# A nanobody and its lipoprotein target

The target is a lipoprotein, possibly a single domain of it: MKRLLLGLLLAASGTAHAGIPLLNATCPGNIEVHADKGGPVYINGKEATLKKFNDNYFEAKGGGVTVSLSINPDGSPDVSYTGKNKANGVCQIKD

The starting nanobody, numbered sequentially along its chain: EVQLVESGGGVVQPGGSLRLSCVASRIIFSLYHMAWYRQTPGNQRDWLATIMFNGKANYADSVKGRFTVSRDNAKNTVYLQMNSLRPEDTALYYCRDQWDGYWGQGTLVTVSS

Folding the sequences together gives this model.
Amino acid sequence: MKRLLLGLLLAASGTAHAGIPLLNATCPGNIEVHADKGGPVYINGKEATLKKFNDNYFEAKGGGVTVSLSINPDGSPDVSYTGKNKANGVCQIKD
Amino acid sequence: EVQLVESGGGVVQPGGSLRLSCVASRIIFSLYHMAWYRQTPGNQRDWLATIMFNGKANYADSVKGRFTVSRDNAKNTVYLQMNSLRPEDTALYYCRDQWDGYWGQGTLVTVSS
């Protein structure tokens, strides 16, 4: 039975990124993206390697995919992904 | 393997404009995010802009409002329009494909007073 690893995962980041909102998104191909406010970013439940380009554009890599997170001027996120088999698409934000 | 060829660099006076081009081959270009970087001697390459496969662009604060990235998928080409150039924009400019991380050879831009 997996214990609630949520607390451990929340403590693993160390660096908060002001532009990243709390979000959940589903990408084509059953790719699930989760971000805590300020990070980390998780791809299919595993913490991704995050690269900050500026406060409004980030890339997260993990599981053979790259997730692009673009924050609009009104604070809303646009999430897309690209993968190895030329898979790509816009991810659907969930509540 | 992706091949990227930058062009359009040159010498320009402060306040001037240049348009850089990067032609990509051996990829389905419409599926790729493309980016521009620049490098000054002794420094790491600095990210400038990314244009996503769907045309959305993101810019570094240092060039926002002065540089515009665009793409022409029919020509497998990404452009960087550089306006209001300053001496600090002097650098070797590279395009890069985001997915595989390939680099072009670069094109030199010199802004001299």
């Amino acid at each position: 039975m997996k214990r609630l690893l949520l607390g451990l995962l929340l403590a693993a980041s160390g660096t908060a990124h002001a532009g990243i909102p709390l979000l959940n998104a589903t990408c084509p191909g059953n790719i699930e993206v989760h971000a805590d406010k300020g990070g980390p970013v998780y791809i299919n439940g595993k913490e991704a390697t995050l690269k900050k380009f500026n406060d409004n554009y980030f890339e997260a890599k993990g599981g053979g995919v790259t997730v692009s997170l673009s924050i609009n001027p009104d604070g809303s996120p646009d999430v897309s992904y690209t993968g190895k088999n030329k898979a790509n698409g816009v991810c659907q934000i969930k509540d | 393997e992706v091949q990227l060829v930058e062009s359009g660099g040159g010498v320009v006076q402060p306040g001037g404009s240049l348009r850089l081009s990067c032609v990509a081959s051996r990829i389905i270009f419409s599926l790729y995010h493309m980016a521009w970087y620049r490098q000054t001697p002794g420094n790491q390459r600095d990210w400038l802009a990314t244009i996503m496969f769907n045309g959305k662009a993101n810019y570094a604060d240092s060039v926002k409002g002065r540089f515009t990235v665009s793409r022409d998928n029919a020509k497998n080409t990404v452009y960087l329009q550089m306006n209001s150039l300053r001496p600090e924009d002097t650098a070797l400019y590279y395009c890069r494909d985001q997915w595989d991380g390939y680099w072009g050879q670069g094109t030199l831009v010199t802004v001299s007073s």

Every structure and binding verdict here comes from prediction rather than experiment.

## Across the CDR loops

Can you tell me whether M52V/F53M/Y59L damages the interface with the target?

Yes, predicted binding suffers, and the starting design remains the template. In that design, CDR2's Met52 only grazes the target, Phe53 rests on target Ser80, Asn88 and Gly89, and Tyr59 makes a backbone hydrogen bond with target Asn54. The mutant has no reliable pose, so its contacts cannot explain the loss.

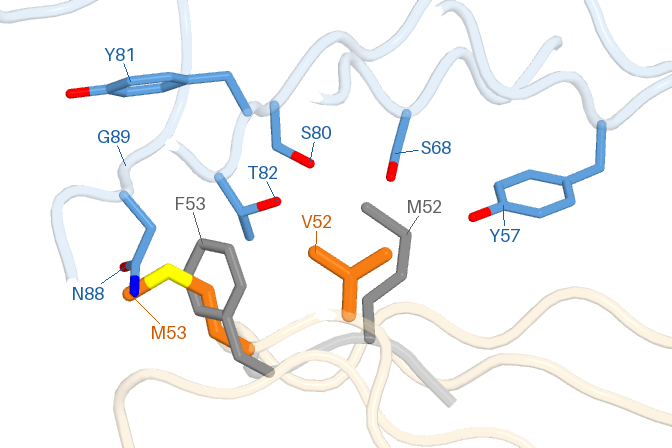
F53M and M52V near target Tyr57, Ser80, Asn88 and Gly89, with old side chains gray, new ones orange and target residues blue. Only one of the repeated predictions is pictured each time, with dashes for its possible hydrogen bonds; the text follows the consensus of the predictions, so the two can differ.

Is binding tighter or looser after Y32F/N58H/W99G?

Much tighter, by prediction, and this mutant becomes the template. In CDR1, Tyr32 had no steady partner, whereas Phe32 packs against target Lys86 and Asn88. CDR2's His58 keeps the hydrogen bond to target Ser70 and the contact with Tyr57, adding Asn56. In CDR3, Gly99 gives up the tryptophan's hold on target Gly83 and Lys84, while nearby Asp97 and Gln98 gain bonds to target Lys86 and Thr82. Removing the bulky ring may let the loop settle, though no single change can take the credit.

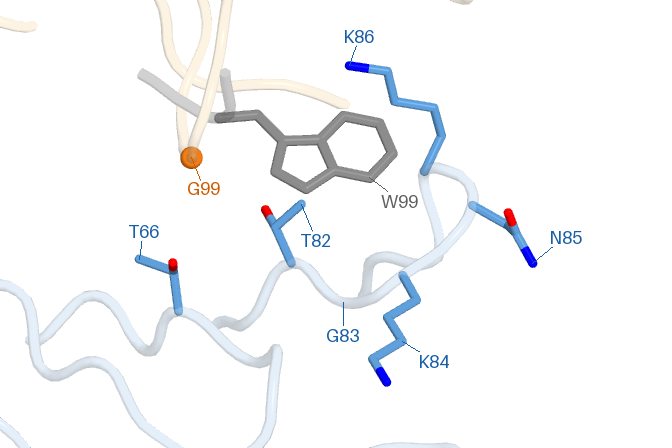
W99G beside target Thr66, Thr82, Gly83 and Lys84.

## CDR2 and CDR3 on the target's strands

Briefly, what does T50N do to binding?

It is predicted to impair it badly. CDR2's Thr50 lies against target Tyr57, while Asn50 hydrogen-bonds to target Ser70 instead. The pose shifts, and the binder's Leu31 and Phe32 both lose their packing on target Asn88. The new bond apparently does not repay the rearrangement, and the template keeps its threonine.

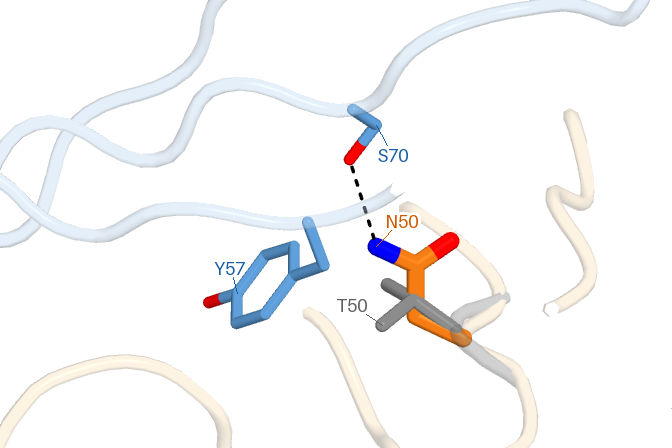
T50N with target Tyr57 and Ser70, the old binder overlaid on the new pose.

What is your verdict on T50N/F53M/G101D: a help, a hindrance or neither?

A help, the model says, and all three changes enter the template. Asn50 again bonds to target Ser70 in a shifted pose. The binder's Phe53 packed only on target Val90, but flexible Met53 spreads across Asn88, Gly89 and Val90. In CDR1, Leu31 trades its packing on target Asn88 for a backbone hydrogen bond, and His33 now packs there. CDR3 position 101 has no steady contact before or after.

Since T50N does poorly alone, one or both companions must make the difference. The contacts suggest Met53, but no mutant isolates it.

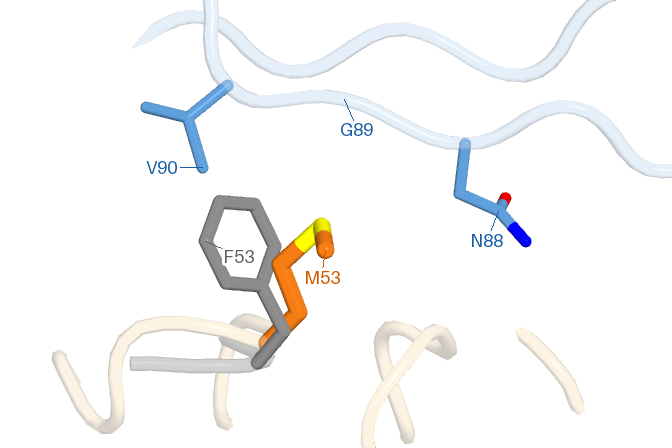
F53M against target Asn88, Gly89 and Val90, the old binder overlaid on the new pose.

Would you expect D97S to help this binder engage the target?

Yes, it should help, and Ser97 joins the template. CDR3's Asp97 formed a salt bridge with target Lys86, whereas serine has no steady partner. Meanwhile, the binder's Gly99 gains a backbone hydrogen bond to target Thr66. Salt bridges can be worth little once their charges shed water, and releasing this one may let the loop sit better.

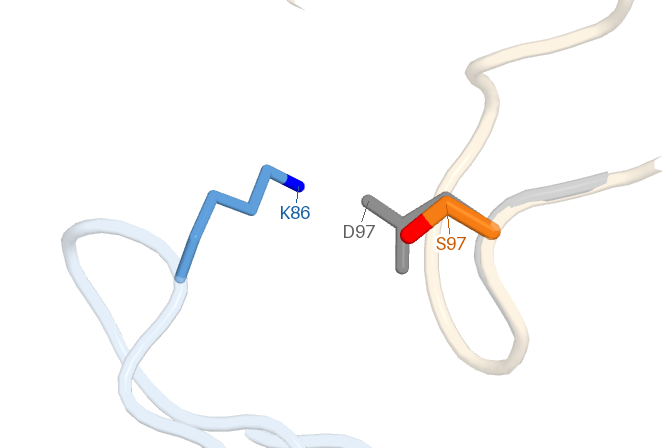
D97S next to target Lys86.

## CDR1 and its neighbours

Can I order F32Y/N50Q/M52L without worrying about losing binding?

No, predicted binding drops sharply, so the template stands. Restoring the hydroxyl at binder position 32 goes with losing the packing on target Lys86. Gln50 preserves the bond to target Ser70. Branched Leu52 keeps target Val90 but swaps Asp78 for Ser80, and neighbouring Met53 comes away from target Gly89 and Val90. Weaker packing in both CDR1 and CDR2 plausibly explains the drop.

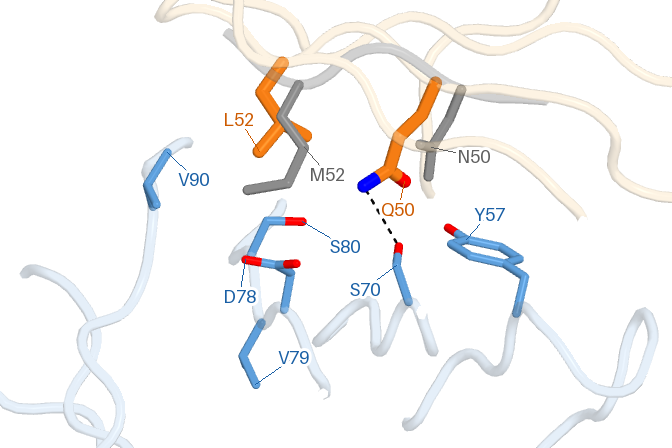
M52L and N50Q among target Ser70, Asp78, Ser80 and Val90.

Does F32M/Y59F/Y102D harm the interface?

Yes, modelled binding suffers severely, and the changes are dropped. The binder's Phe32 and CDR3 Tyr102 both pack on target Lys86, and neither replacement does. Aspartate finds no steady contact despite its complementary charge, and Gly99 loses its bond to target Thr66. Binder position 59 only brushes target Asn56 either way. Lys86 seems better served by rings along its hydrocarbon stem than by a nearby acid.

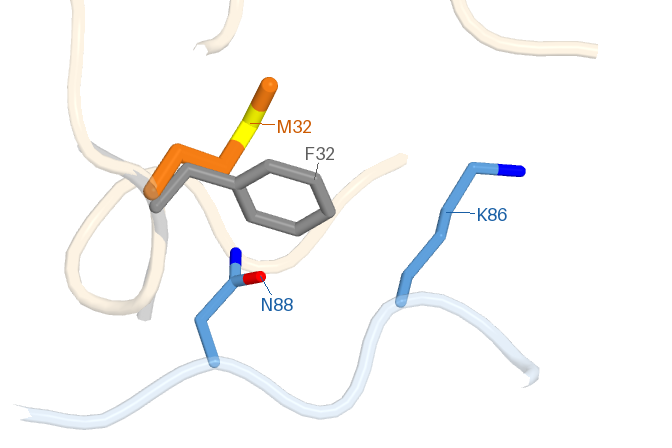
F32M near target Lys86 and Asn88.

## Around Gln98 in CDR3

Tighter or looser after L31F/H58L/Q98R?

Far looser in the prediction, leaving the template unchanged. Phe31 loses the backbone bond that leucine made with target Asn88. Leu58 still touches target Asp78 but cannot hydrogen-bond to it as histidine did. Gln98 packed on target Tyr57 and bonded to Ser80 and Thr82, while the longer arginine retains only Ser80. Each CDR gives something up, so the blame cannot be narrowed.

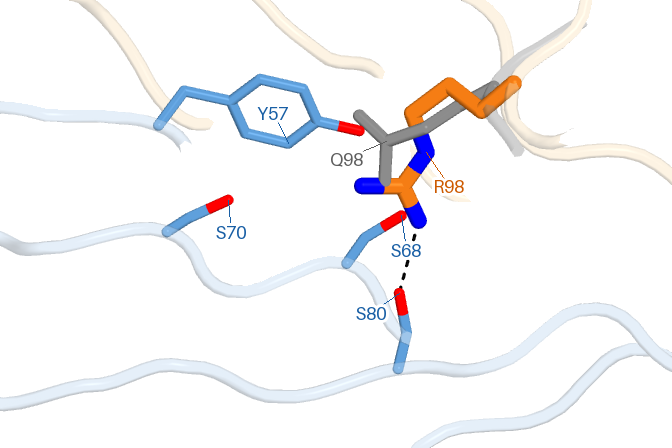
Q98R among target Tyr57, Ser68, Ser70 and Ser80.

In short, how does M52L/Q98R/G99W affect binding?

It greatly impairs predicted binding and is set aside. The pose moves, taking Leu52 from target Asp78 and Val90 over to Tyr57. Arg98 bonds to target Ser68 and Thr82, leaving Tyr57 and Ser80. Trp99 loses glycine's backbone bond to target Thr66 without recovering the contacts it had in the starting design. The enlarged CDR3 may no longer fit the template's position.

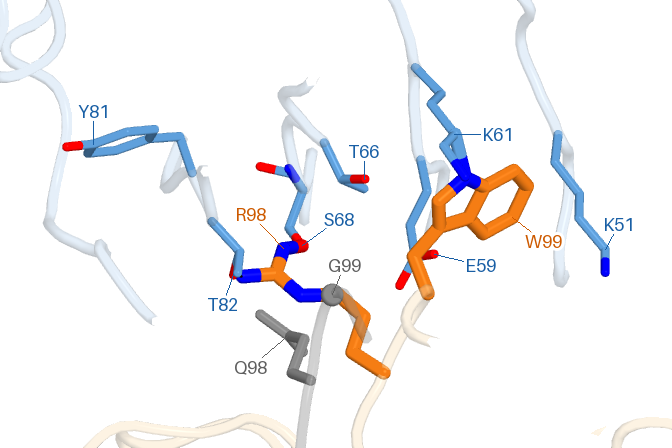
Q98R and G99W near target Glu59, Thr66, Ser68 and Thr82.

Is N50H/Q98L/G99L a help, a hindrance or neither?

A major hindrance, as computed, so the template stays. The replaced residues hydrogen-bond to target Ser70, Ser80, Thr82 and Thr66. No dependable pose emerges, so the new contacts are unknown. Leucine lacks glutamine's polar amide and glycine's backbone freedom, and either could matter on this hydroxyl-rich surface.

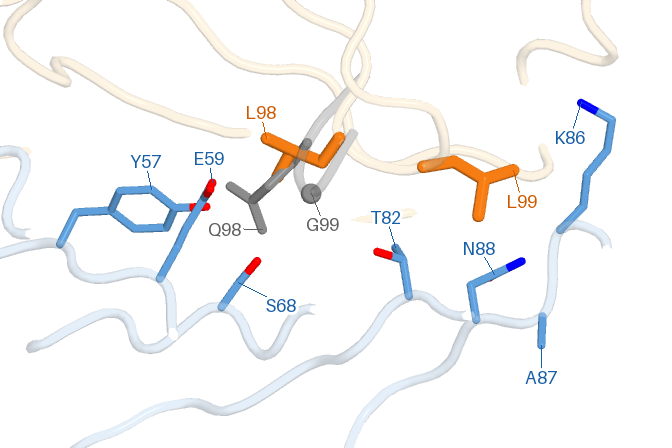
Q98L and G99L near target Tyr57, Ser68 and Thr82.

## The target's acids and serines

Should H58T/Y59K/R96I help the binder engage?

No, it should hinder engagement greatly, and it is not kept. In the template, His58 packs on target Ser70 and bonds to Asp78, Tyr59 is marginal, and CDR3's Arg96 forms a salt bridge with target Glu59. The mutant cannot be placed with confidence. Isoleucine cannot pair with an acid and threonine has less reach than histidine, which may account for the loss.

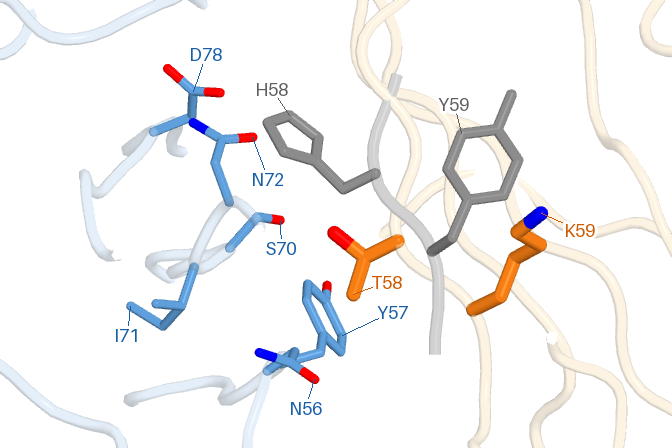
H58T and Y59K near target Asn56, Tyr57, Ser70 and Asp78.

Could I order H33I/N50V/K56H and count on keeping binding?

No, binding is expected to fall steeply, and the template is retained. His33 packed on target Ser80 and Asn88 and bonded to the Gly89 backbone, whereas isoleucine makes only glancing contact. Val50 exchanges the bond to target Ser70 for packing on Tyr57. CDR2's His56 bonds to target Asn72, giving up lysine's salt bridge to Asp78. The pose shifts, perhaps because these polar anchors are gone.

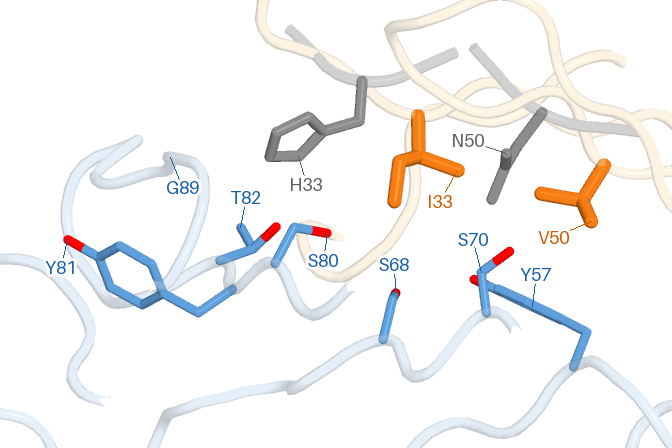
H33I and N50V among target Tyr57, Ser70, Ser80 and Gly89.

Would L31H/M52Y/H58N damage the interface?

Yes, heavily, according to the model, so none is adopted. His31 keeps the backbone bond to target Asn88, and Tyr52 adds target Ser80 to methionine's contacts. Asn58 packs as histidine did but loses the hydrogen bond to target Asp78. The binder's Met53 also leaves target Gly89 and Val90, possibly displaced by the larger ring next door.

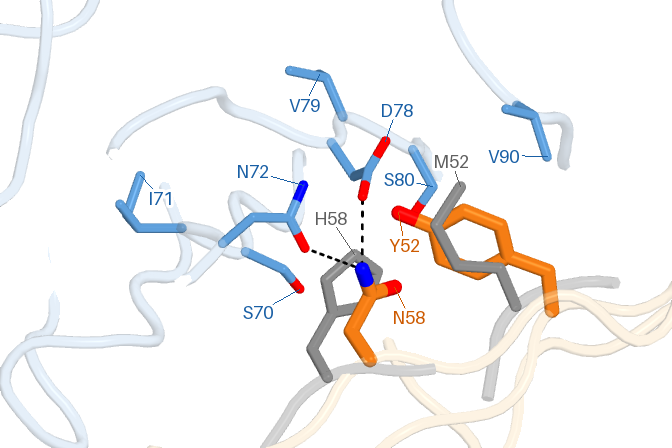
M52Y and H58N around target Ser70, Asp78, Ser80 and Val90.

Does K56N make binding tighter or looser?

Looser, by prediction, so Lys56 stays. The binder's lysine both packs against target Asp78 and forms a salt bridge with it, while short, neutral asparagine hardly reaches it. As this change comes alone, it is good evidence that length, positive charge or both matter here.

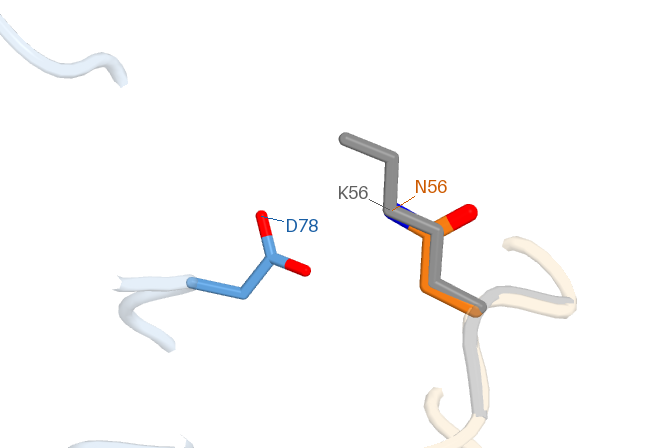
K56N facing target Asp78.

What does H33Y/R96Y/G99T mean for binding?

A large predicted loss, and the template holds. In a shifted pose, Tyr33 lies on target Ser68, Ser80 and Thr82 and bonds to Ser80, abandoning histidine's partners Asn88 and Gly89. Tyr96 offers nothing in place of the salt bridge to target Glu59. Thr99 packs on target Thr82 but loses the bond to Thr66. The new contacts apparently cannot make up for the old ones.

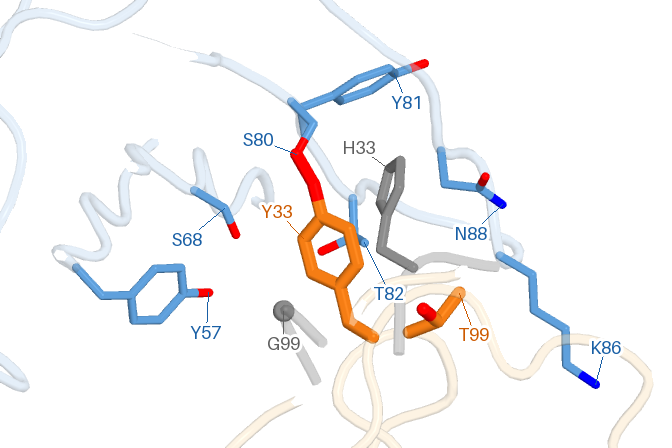
H33Y and G99T near target Ser68, Ser80, Thr82 and Asn88.

How would you judge H58Y/R96N/Q98W: help, hindrance or neither?

A serious hindrance in the prediction, and it is not carried forward. It replaces the binder residues that bond to target Asp78, Glu59, Ser80 and Thr82. With no trustworthy pose, the cause is uncertain, though added bulk and a lost charge are both candidates.

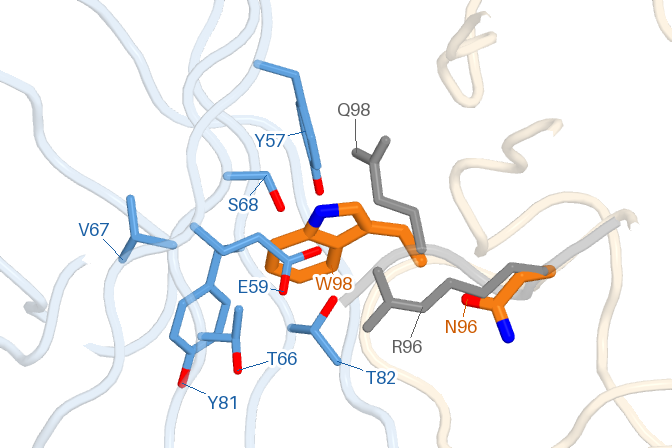
Q98W and R96N near target Tyr57, Glu59 and Thr82, the mutant overlaid on the template's pose.

## The interface as a whole

The best design carries Y32F/T50N/F53M/N58H/D97S/W99G/G101D, has a confidently modelled interface and is predicted to bind far better than the start: EVQLVESGGGVVQPGGSLRLSCVASRIIFSLFHMAWYRQTPGNQRDWLANIMMNGKAHYADSVKGRFTVSRDNAKNTVYLQMNSLRPEDTALYYCRSQGDDYWGQGTLVTVSS

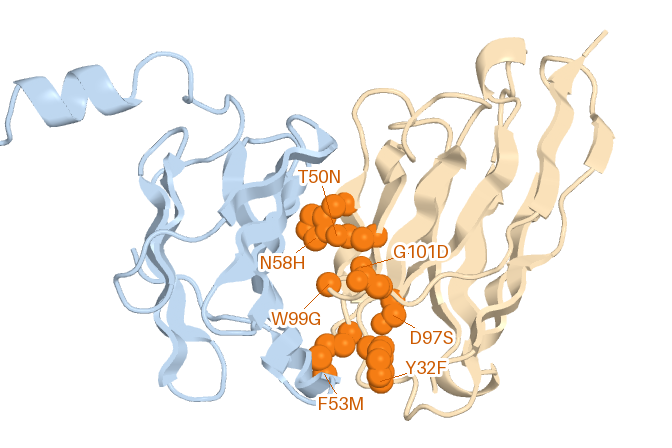
The final complex, with the target pale blue, the binder pale orange and side chains that differ from the start as orange spheres.

What does this target want from a binder?

The predictions favor polar partners across its strands. Binder Lys56 and His58 meet target Asp78, Arg96 pairs with Glu59, Asn50 bonds to Ser70, and Gln98 reaches Ser80 and Thr82. Asn50 is favored only together with F53M/G101D.

They also favor well-fitted packing around that network. Binder Phe32 and Tyr102 lie against target Lys86, Leu31 and His33 hold the Asn88–Gly89 stretch, and flexible Met52 and Met53 cover Val90. In the framework, Tyr37 and Trp47 rest on target Phe53, with Trp47 also on Tyr57. CDR3 does best with serine at 97 and glycine at 99, whose backbone bonds to target Thr66.

The predictions argue against bulk at binder positions 98 and 99, nonpolar replacements for the hydrogen-bonding residues, and acids at 97 or 102 as partners for target Lys86. The preferences for Lys56 and Ser97 rest on single changes. Most of the others come from combined changes and are less certain.